Nanobody mutations against a bacterial P-II protein

The target is a bacterial P-II family nitrogen regulator.

Target sequence: MKKIEAVIKPFKIDDVKDALGEMGIDGMTITEVKGHGRQKGHTELYRGAEYVVDFVPKVKIEMVVSEERVEEAVQAICAAARTGKVGDGKIFISPVEQVIRIRTGERDQDAI

Starting nanobody, numbered sequentially rather than by an antibody scheme: EVQLVESGGGLVQAGGSLRLSCVASGIDISGTAMAWYRQPPGNERDWVATIFLKYTNYADSVKGRFTVSRDNAKNTLYLQMNSLEPEDTATYYCWDERNKIWGQGTLVTVSS

The two are predicted to dock like this:
Amino acid sequence: MKKIEAVIKPFKIDDVKDALGEMGIDGMTITEVKGHGRQKGHTELYRGAEYVVDFVPKVKIEMVVSEERVEEAVQAICAAARTGKVGDGKIFISPVEQVIRIRTGERDQDAI
Amino acid sequence: EVQLVESGGGLVQAGGSLRLSCVASGIDISGTAMAWYRQPPGNERDWVATIFLKYTNYADSVKGRFTVSRDNAKNTLYLQMNSLEPEDTATYYCWDERNKIWGQGTLVTVSS
Repeated sequence: MKKIEAVIKPFKIDDVKDALGEMGIDGMTITEVKGHGRQKGHTELYRGAEYVVDFVPKVKIEMVVSEERVEEAVQAICAAARTGKVGDGKIFISPVEQVIRIRTGERDQDAI
Repeated sequence: EVQLVESGGGLVQAGGSLRLSCVASGIDISGTAMAWYRQPPGNERDWVATIFLKYTNYADSVKGRFTVSRDNAKNTLYLQMNSLEPEDTATYYCWDERNKIWGQGTLVTVSS
């Protein structure tokens, strides 16, 4: 099993949710975050002046999927979140050792 | 092996329409994220449109004018381009997101 964490532009959240829903992925968690990178909000001042860099609002969407669904989920997220401009975000994929549904005690494949 | 072949490019007057085709061989495009990119003369490739399953997504510069679609029976990706502008002049490329394969491109020239 893999955890997928996608950090994306906030206005793309509904598009990503819809794309994942098309493939039957409905269980996801959303966190509002702020990112710092090469996107607009990065301010450079001329020599000798204070350097100001702004954090930009982002959304982190996370879900756990079976190994065989990872590539399809990545394609869905990329297709939905892309604008072609800087700041489109990144997807992080990490292994998950166990999943436990709190209500029922179901484990792993039965809990997702 | 996997091959993508674009066609349908040509010279068209501003305000006109063209339909590009991308015939795929060696893969089944129905389950793969497919995209159109374009490279204006002297510039880098820019993302234009993506299709994955039923989901479609477009660059802002073409939204409302271009429509991406596919015919799974013909294993062919399409780009319908309406209300063409001189800024749409570029070589258009078909892209397979999973296999990371480009077509050879088809040139579209829009005259004012």

All structures and binding outcomes here are computed estimates, and none has been measured.

The first reference, meaning the best design so far, is the starting nanobody, which the model cannot place reliably on the target. Its CDR3 residue E97 therefore has no identifiable partner. Is E97D predicted to make this binder stickier?

Result: No, less sticky, so E97 stays. Aspartate keeps the negative charge on a shorter side chain, but this candidate has no dependable pose either, so contacts cannot explain the decline.

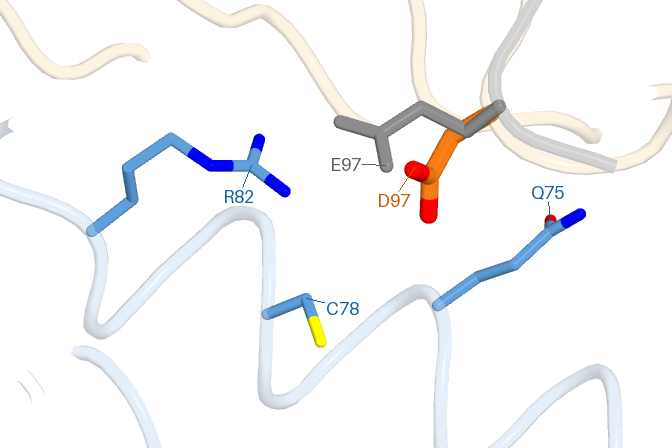
E97D near target Q75, C78 and R82, with the old side chain in gray, the new one in orange and target residues in blue. Here and below, any dashes link polar atoms that lie close in one sampled model; a bond that most other predictions lack is treated as absent in the text.

The binder's T50, in CDR2, likewise has no contacts that can be trusted. Does T50I leave the predicted affinity where it is?

Result: No, predicted affinity rises sharply, and this candidate becomes the reference. The binder now settles into a defined pose, with I50 against A79 on a target helix. Trading threonine's hydroxyl for a longer hydrocarbon branch probably gives the alanine's methyl group a well-fitting nonpolar partner.

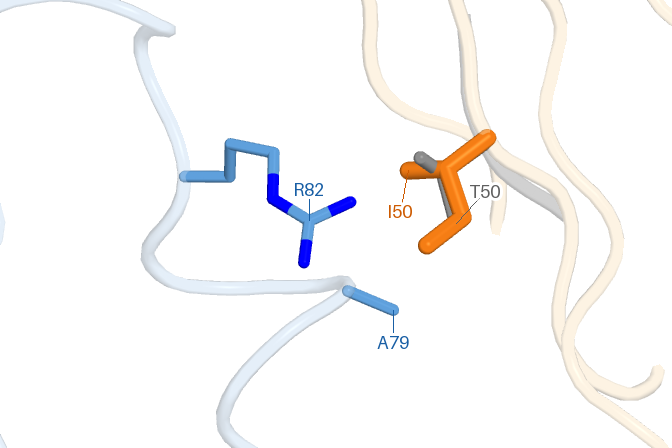
T50I with target A79 and R82.

I50V trims one carbon from the binder side chain that rests on target A79. Is this candidate predicted to bind more tightly than the reference?

Result: No, less tightly, and I50 is kept. Valine still meets A79, and the binder's T32 gains a hydrogen bond to target Q75. The smaller side chain probably fills the space less completely, a cost the new bond does not appear to repay.

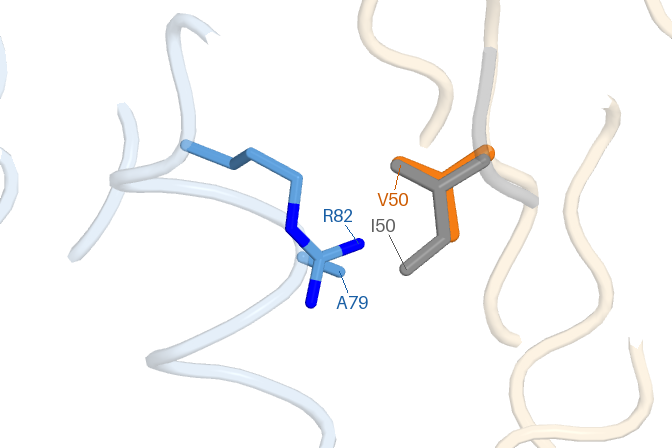
I50V beside target A79 and R82.

The binder's K54, in CDR2, only grazes E22 on another target helix. Is it true that K54N would impair recognition in the model?

Result: Not true; predicted recognition stays steady, and the reference keeps K54. Asparagine brushes E22 just as lightly. Opposite charges might look like a useful pair, but this lysine seems too loosely engaged for its charge to matter much.

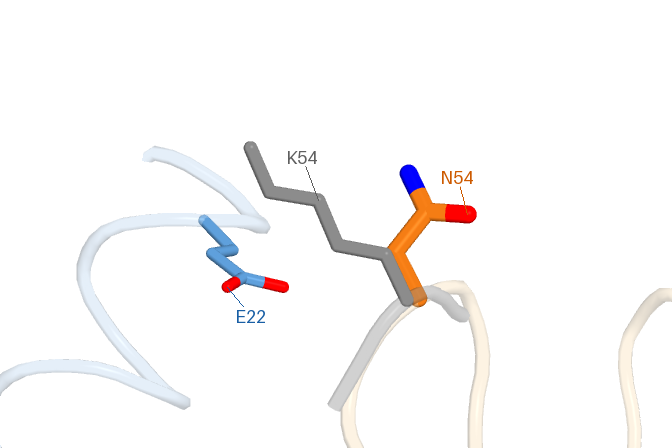
K54N with target E22.

In CDR3, the binder's R98 lies against E71, at the start of the target helix that carries A79. What is the expected binding outcome of R98F?

Result: Probably much diminished binding, so R98 remains. Phenylalanine still touches E71, and binder T32 gains a hydrogen bond to target Q75, so the contacts do not explain the loss. A broad, rigid ring may fit this polar spot less well than a flexible chain.

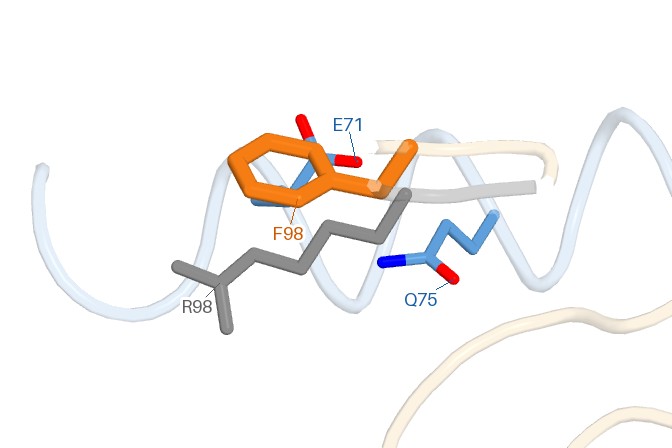
R98F near target E71 and Q75.

With the reference docked, binder E97 forms a salt bridge to R82, in the target loop that follows this helix. Which better describes the E97Q candidate in the predictions: a stronger binder than the reference, or a weaker one?

Result: A far weaker one, and E97 is retained. The model no longer finds a reliable pose. Glutamine has nearly the shape of glutamate but no charge, which suggests that the ionic pairing with R82 helps hold the binder in place.

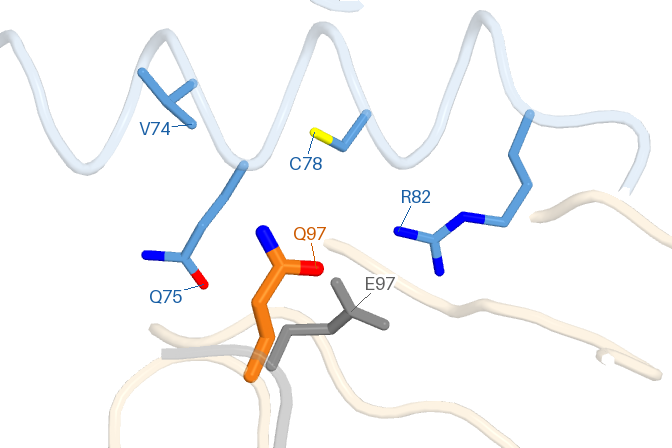
E97Q overlaid on the reference pose, with target V74, Q75, C78 and R82.

The binder's F52, in CDR2, spreads across E72, Q75 and A76 on the target helix. Is F52D expected to make the binder stickier?

Result: No, much less sticky, so F52 stays. The candidate's placement becomes uncertain. Aspartate gives up the ring's broad surface and would bring a negative charge near target E72, and either change could unseat the binder.

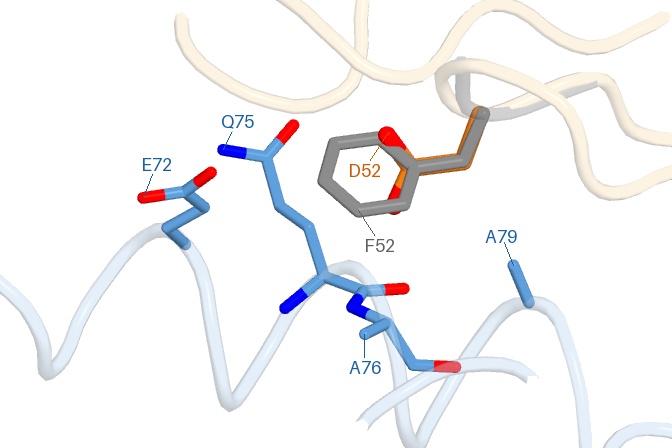
F52D superimposed on the reference pose, with target E72, Q75, A76 and A79.

R98T puts a short, polar side chain where the binder's arginine leans on target E71. Does it leave the predicted affinity intact?

Result: No, predicted affinity drops steeply, and the reference is unchanged. Threonine makes a hydrogen bond to target Q75, but the contact with E71 is gone. It is probably too short to cover the same surface, and a new hydrogen bond is no guarantee of a better interface.

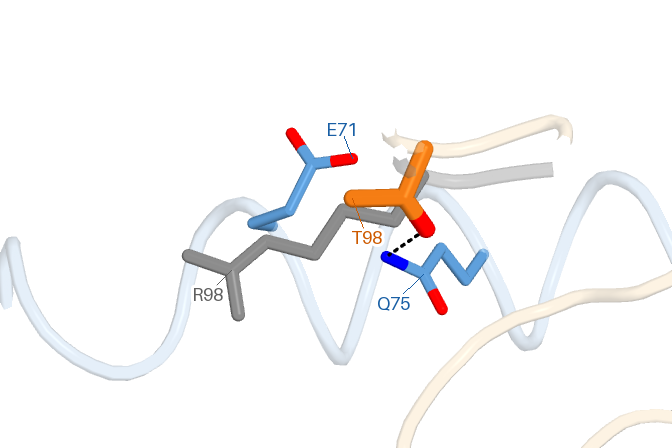
R98T with target E71 and Q75.

I50R replaces the binder's nonpolar contact with target A79 by a long, positively charged side chain. Does the model have this candidate binding more tightly than the reference?

Result: No, far less tightly, and I50 is kept. No convincing pose remains. Arginine is probably too large for the space over A79, where its charge would be costly to bury and would sit near the like charge of target R82.

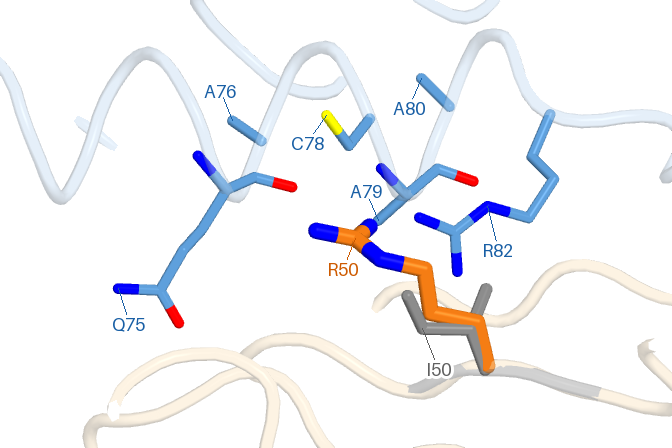
I50R laid onto the reference pose, among target Q75, A76, C78, A79, A80 and R82.

F52R puts a positive charge in place of the binder ring that covers target E72, Q75 and A76. Would it impair predicted recognition?

Result: Yes, recognition would be badly impaired, so F52 remains. The model cannot settle on a docking arrangement. Although arginine could in principle pair with E72, both charges have now fared poorly here, suggesting that the site needs the ring's flat, largely nonpolar surface.

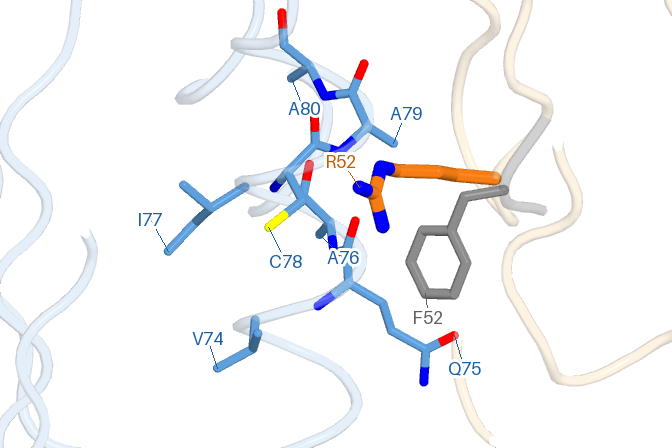
F52R overlaid on the reference pose, alongside target residues V74 through A80.

F52Y adds a hydroxyl to that same binder ring over target E72, Q75 and A76. What binding outcome is expected?

Result: Probably unchanged binding, and the reference keeps F52. Tyrosine lies across the same target residues. The ring seems to do the work, while the hydroxyl is accommodated without evident benefit.

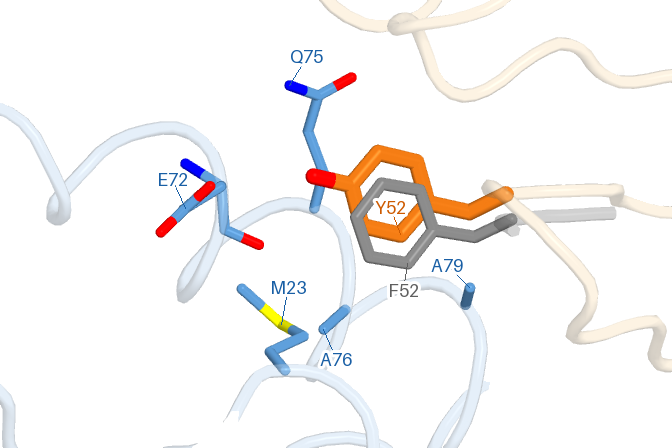
F52Y with target M23, E72, Q75, A76 and A79.

Next along CDR2, the binder's L53 makes no consistent contact with the target. Is the L53R candidate a stronger or a weaker predicted binder than the reference?

Result: A stronger one, and it becomes the reference, carrying both T50I and L53R. R53 forms a salt bridge with target E72, and binder T32 gains a hydrogen bond to target Q75. Arginine's reach and charge likely turn an idle position into a partner for the acidic edge of the site, while leaving the neighboring ring in place.

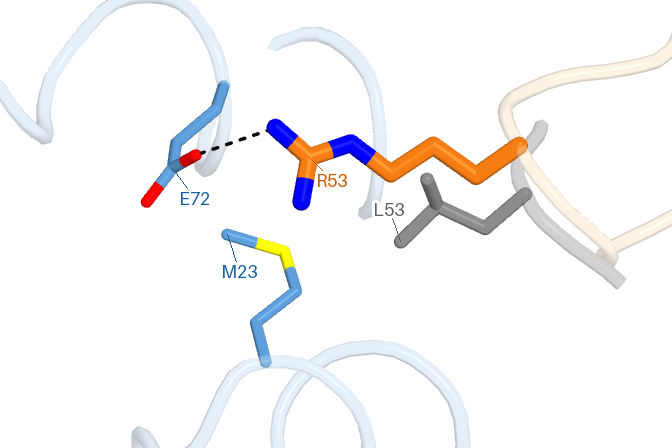
L53R near target M23 and E72.

In CDR1, the binder's D28 has no lasting contact with the target. Is D28L predicted to make the binder stickier?

Result: No, about equally sticky, and D28 stays. Leucine finds no regular partner either. This position seems to lie outside the interface, where even swapping a charge for a hydrocarbon makes little difference.

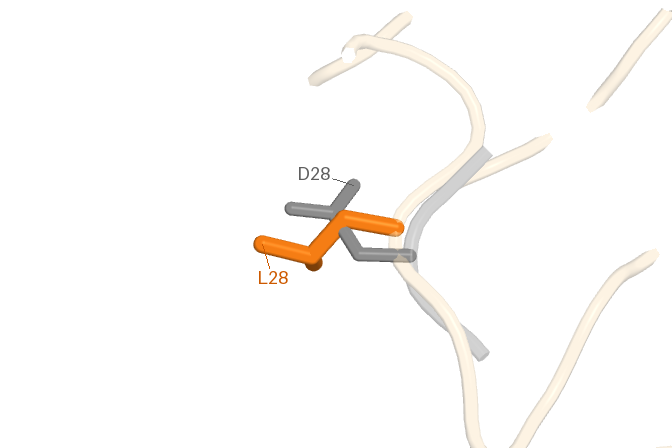
D28L, with no target residue close enough to be drawn.

F52M exchanges the binder's ring on target E72, Q75 and A76 for a flexible, nonpolar chain. Does the modelled affinity survive intact?

Result: No, modelled affinity falls a long way, and F52 is retained. The binder adopts a different pose, with M52 touching target A19, E22 and A76. Hydrophobicity alone is apparently not enough here, and an aromatic ring's flat shape may be what sets the binder's orientation.

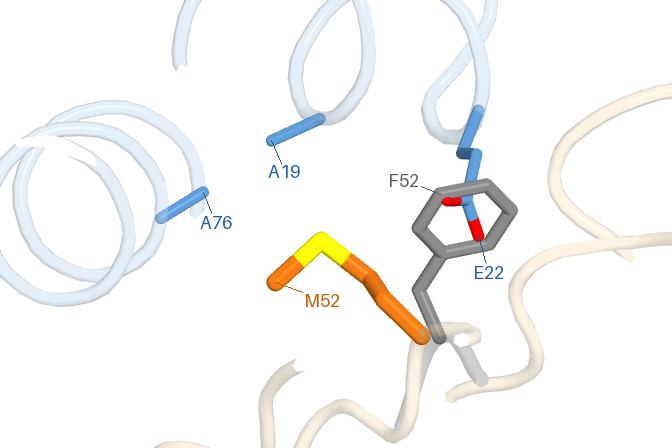
F52M with target A19, E22 and A76, the reference binder laid onto the candidate's pose.

The binder's Y55, in CDR2, touches target A19 on one helix and A79 and A80 on the other. Is the Y55T candidate predicted to bind more tightly than the reference?

Result: Yes, more tightly, and it becomes the reference, adding Y55T to T50I and L53R. Threonine keeps A79 and A80 but gives up A19. Binder R53 now also rests against target E22 and M23 and forms a salt bridge with E22, while the binder's framework residue W47 loses contact with target G84. Removing the bulky ring may let CDR2 settle so that R53 reaches both helices.

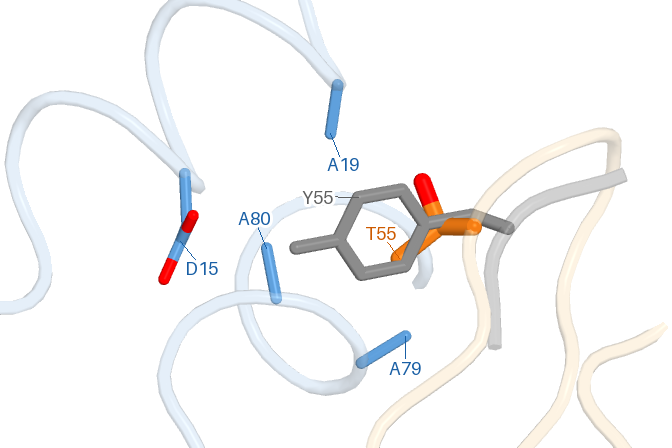
Y55T with target D15, A19, A79 and A80.

R98L places an uncharged, aliphatic side chain where the binder's arginine meets target E71. Is it true that this would impair recognition in the model?

Result: Not true; predicted recognition holds steady, and the reference keeps R98. Leucine maintains the E71 contact, and binder N57 gains a hydrogen bond to target K12. The positive charge thus appears dispensable. Leucine may mimic arginine's hydrocarbon stem better than phenylalanine or threonine, although those were tried on an earlier reference.

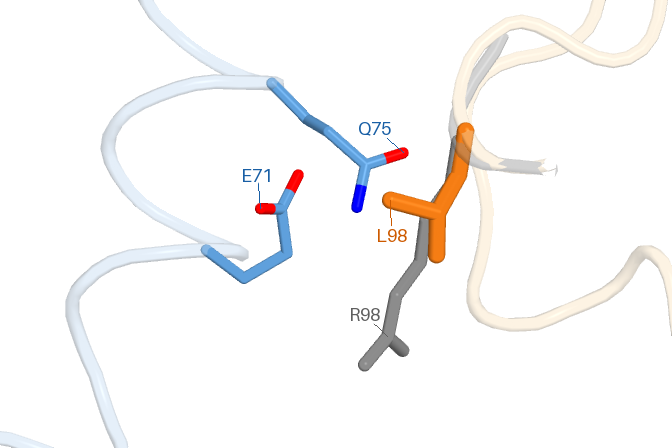
R98L beside target E71 and Q75.

The binder's N57, in CDR2, hydrogen bonds to the backbone of target A79 and R82, where the helix gives way to a loop. What is the expected binding outcome of N57W?

Result: Probably greatly diminished binding, so N57 stays. The pose can no longer be predicted with confidence. Tryptophan is unlikely to reproduce the small amide's hydrogen bonds, and its bulk probably crowds the end of the helix.

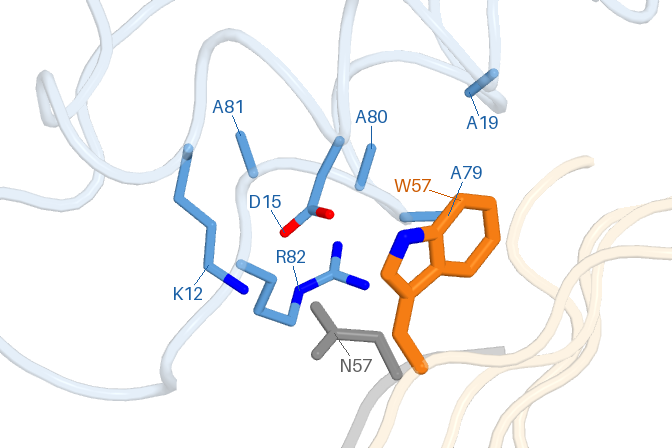
N57W with target K12, D15, A19, A79, A80, A81 and R82.

I50L keeps the size of the binder side chain on target A79 but moves its branch point. In the predictions, is this candidate a stronger binder than the reference, or a weaker one?

Result: A weaker one, and I50 is kept. Leucine still touches A79, so the contacts alone do not account for the difference. Together with the valine result, it suggests that the site prefers both isoleucine's volume and its branching close to the backbone.

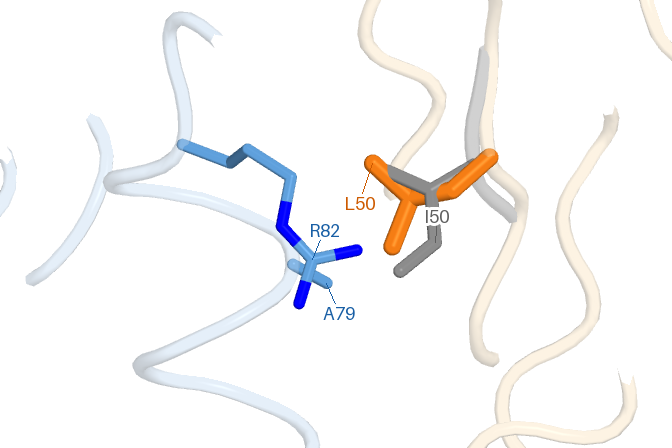
I50L near target A79 and R82.

The best design overall carries T50I, L53R and Y55T. It has a confidently modelled interface and is predicted to bind far better than the starting nanobody.

Final sequence: EVQLVESGGGLVQAGGSLRLSCVASGIDISGTAMAWYRQPPGNERDWVAIIFRKTTNYADSVKGRFTVSRDNAKNTLYLQMNSLEPEDTATYYCWDERNKIWGQGTLVTVSS

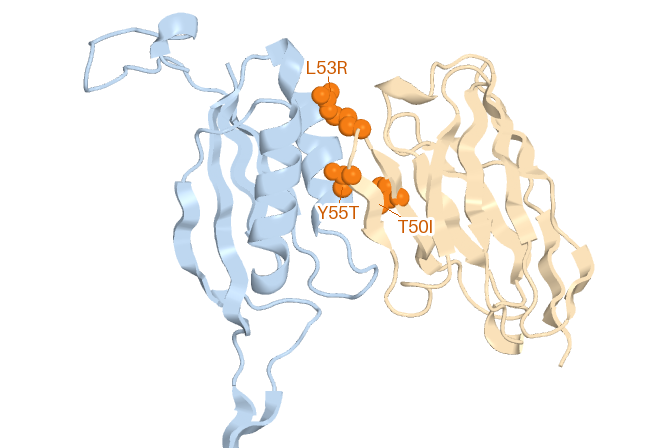
The whole final complex, with the target in pale blue, the binder in pale orange and the side chains that differ from the start as orange spheres.

What does this target want from a binder? The predictions favor close, shape-matched cover of the helix running from target E71 to A81, mostly supplied by CDR2. That means isoleucine at binder position 50 against A79, and phenylalanine or tyrosine at 52 across E72, Q75 and A76. At 55, compact threonine over A79 and A80 does better than tyrosine.

Around this core, the predictions favor polar partners in specific places: binder R53 between target E22 and E72, binder N57 on the backbone of A79 and R82, and binder E97 paired with R82. At binder position 98, arginine or leucine serves against target E71. The binder's T32 and A33 also hydrogen bond to target Q75, and its W47 rests on target R82 and T83, though these positions were not varied. Binder positions 28 and 54 tolerate the one substitution tried at each.

The predictions argue against a smaller, differently branched or charged residue at binder position 50, loss of the ring at 52, tryptophan at 57, removal of the charge at 97, and phenylalanine or threonine at 98. A nearby acidic residue is not reason enough to add arginine: it helps at 53, where it reaches out from an unused position, and hurts at 52, where it replaces a central contact.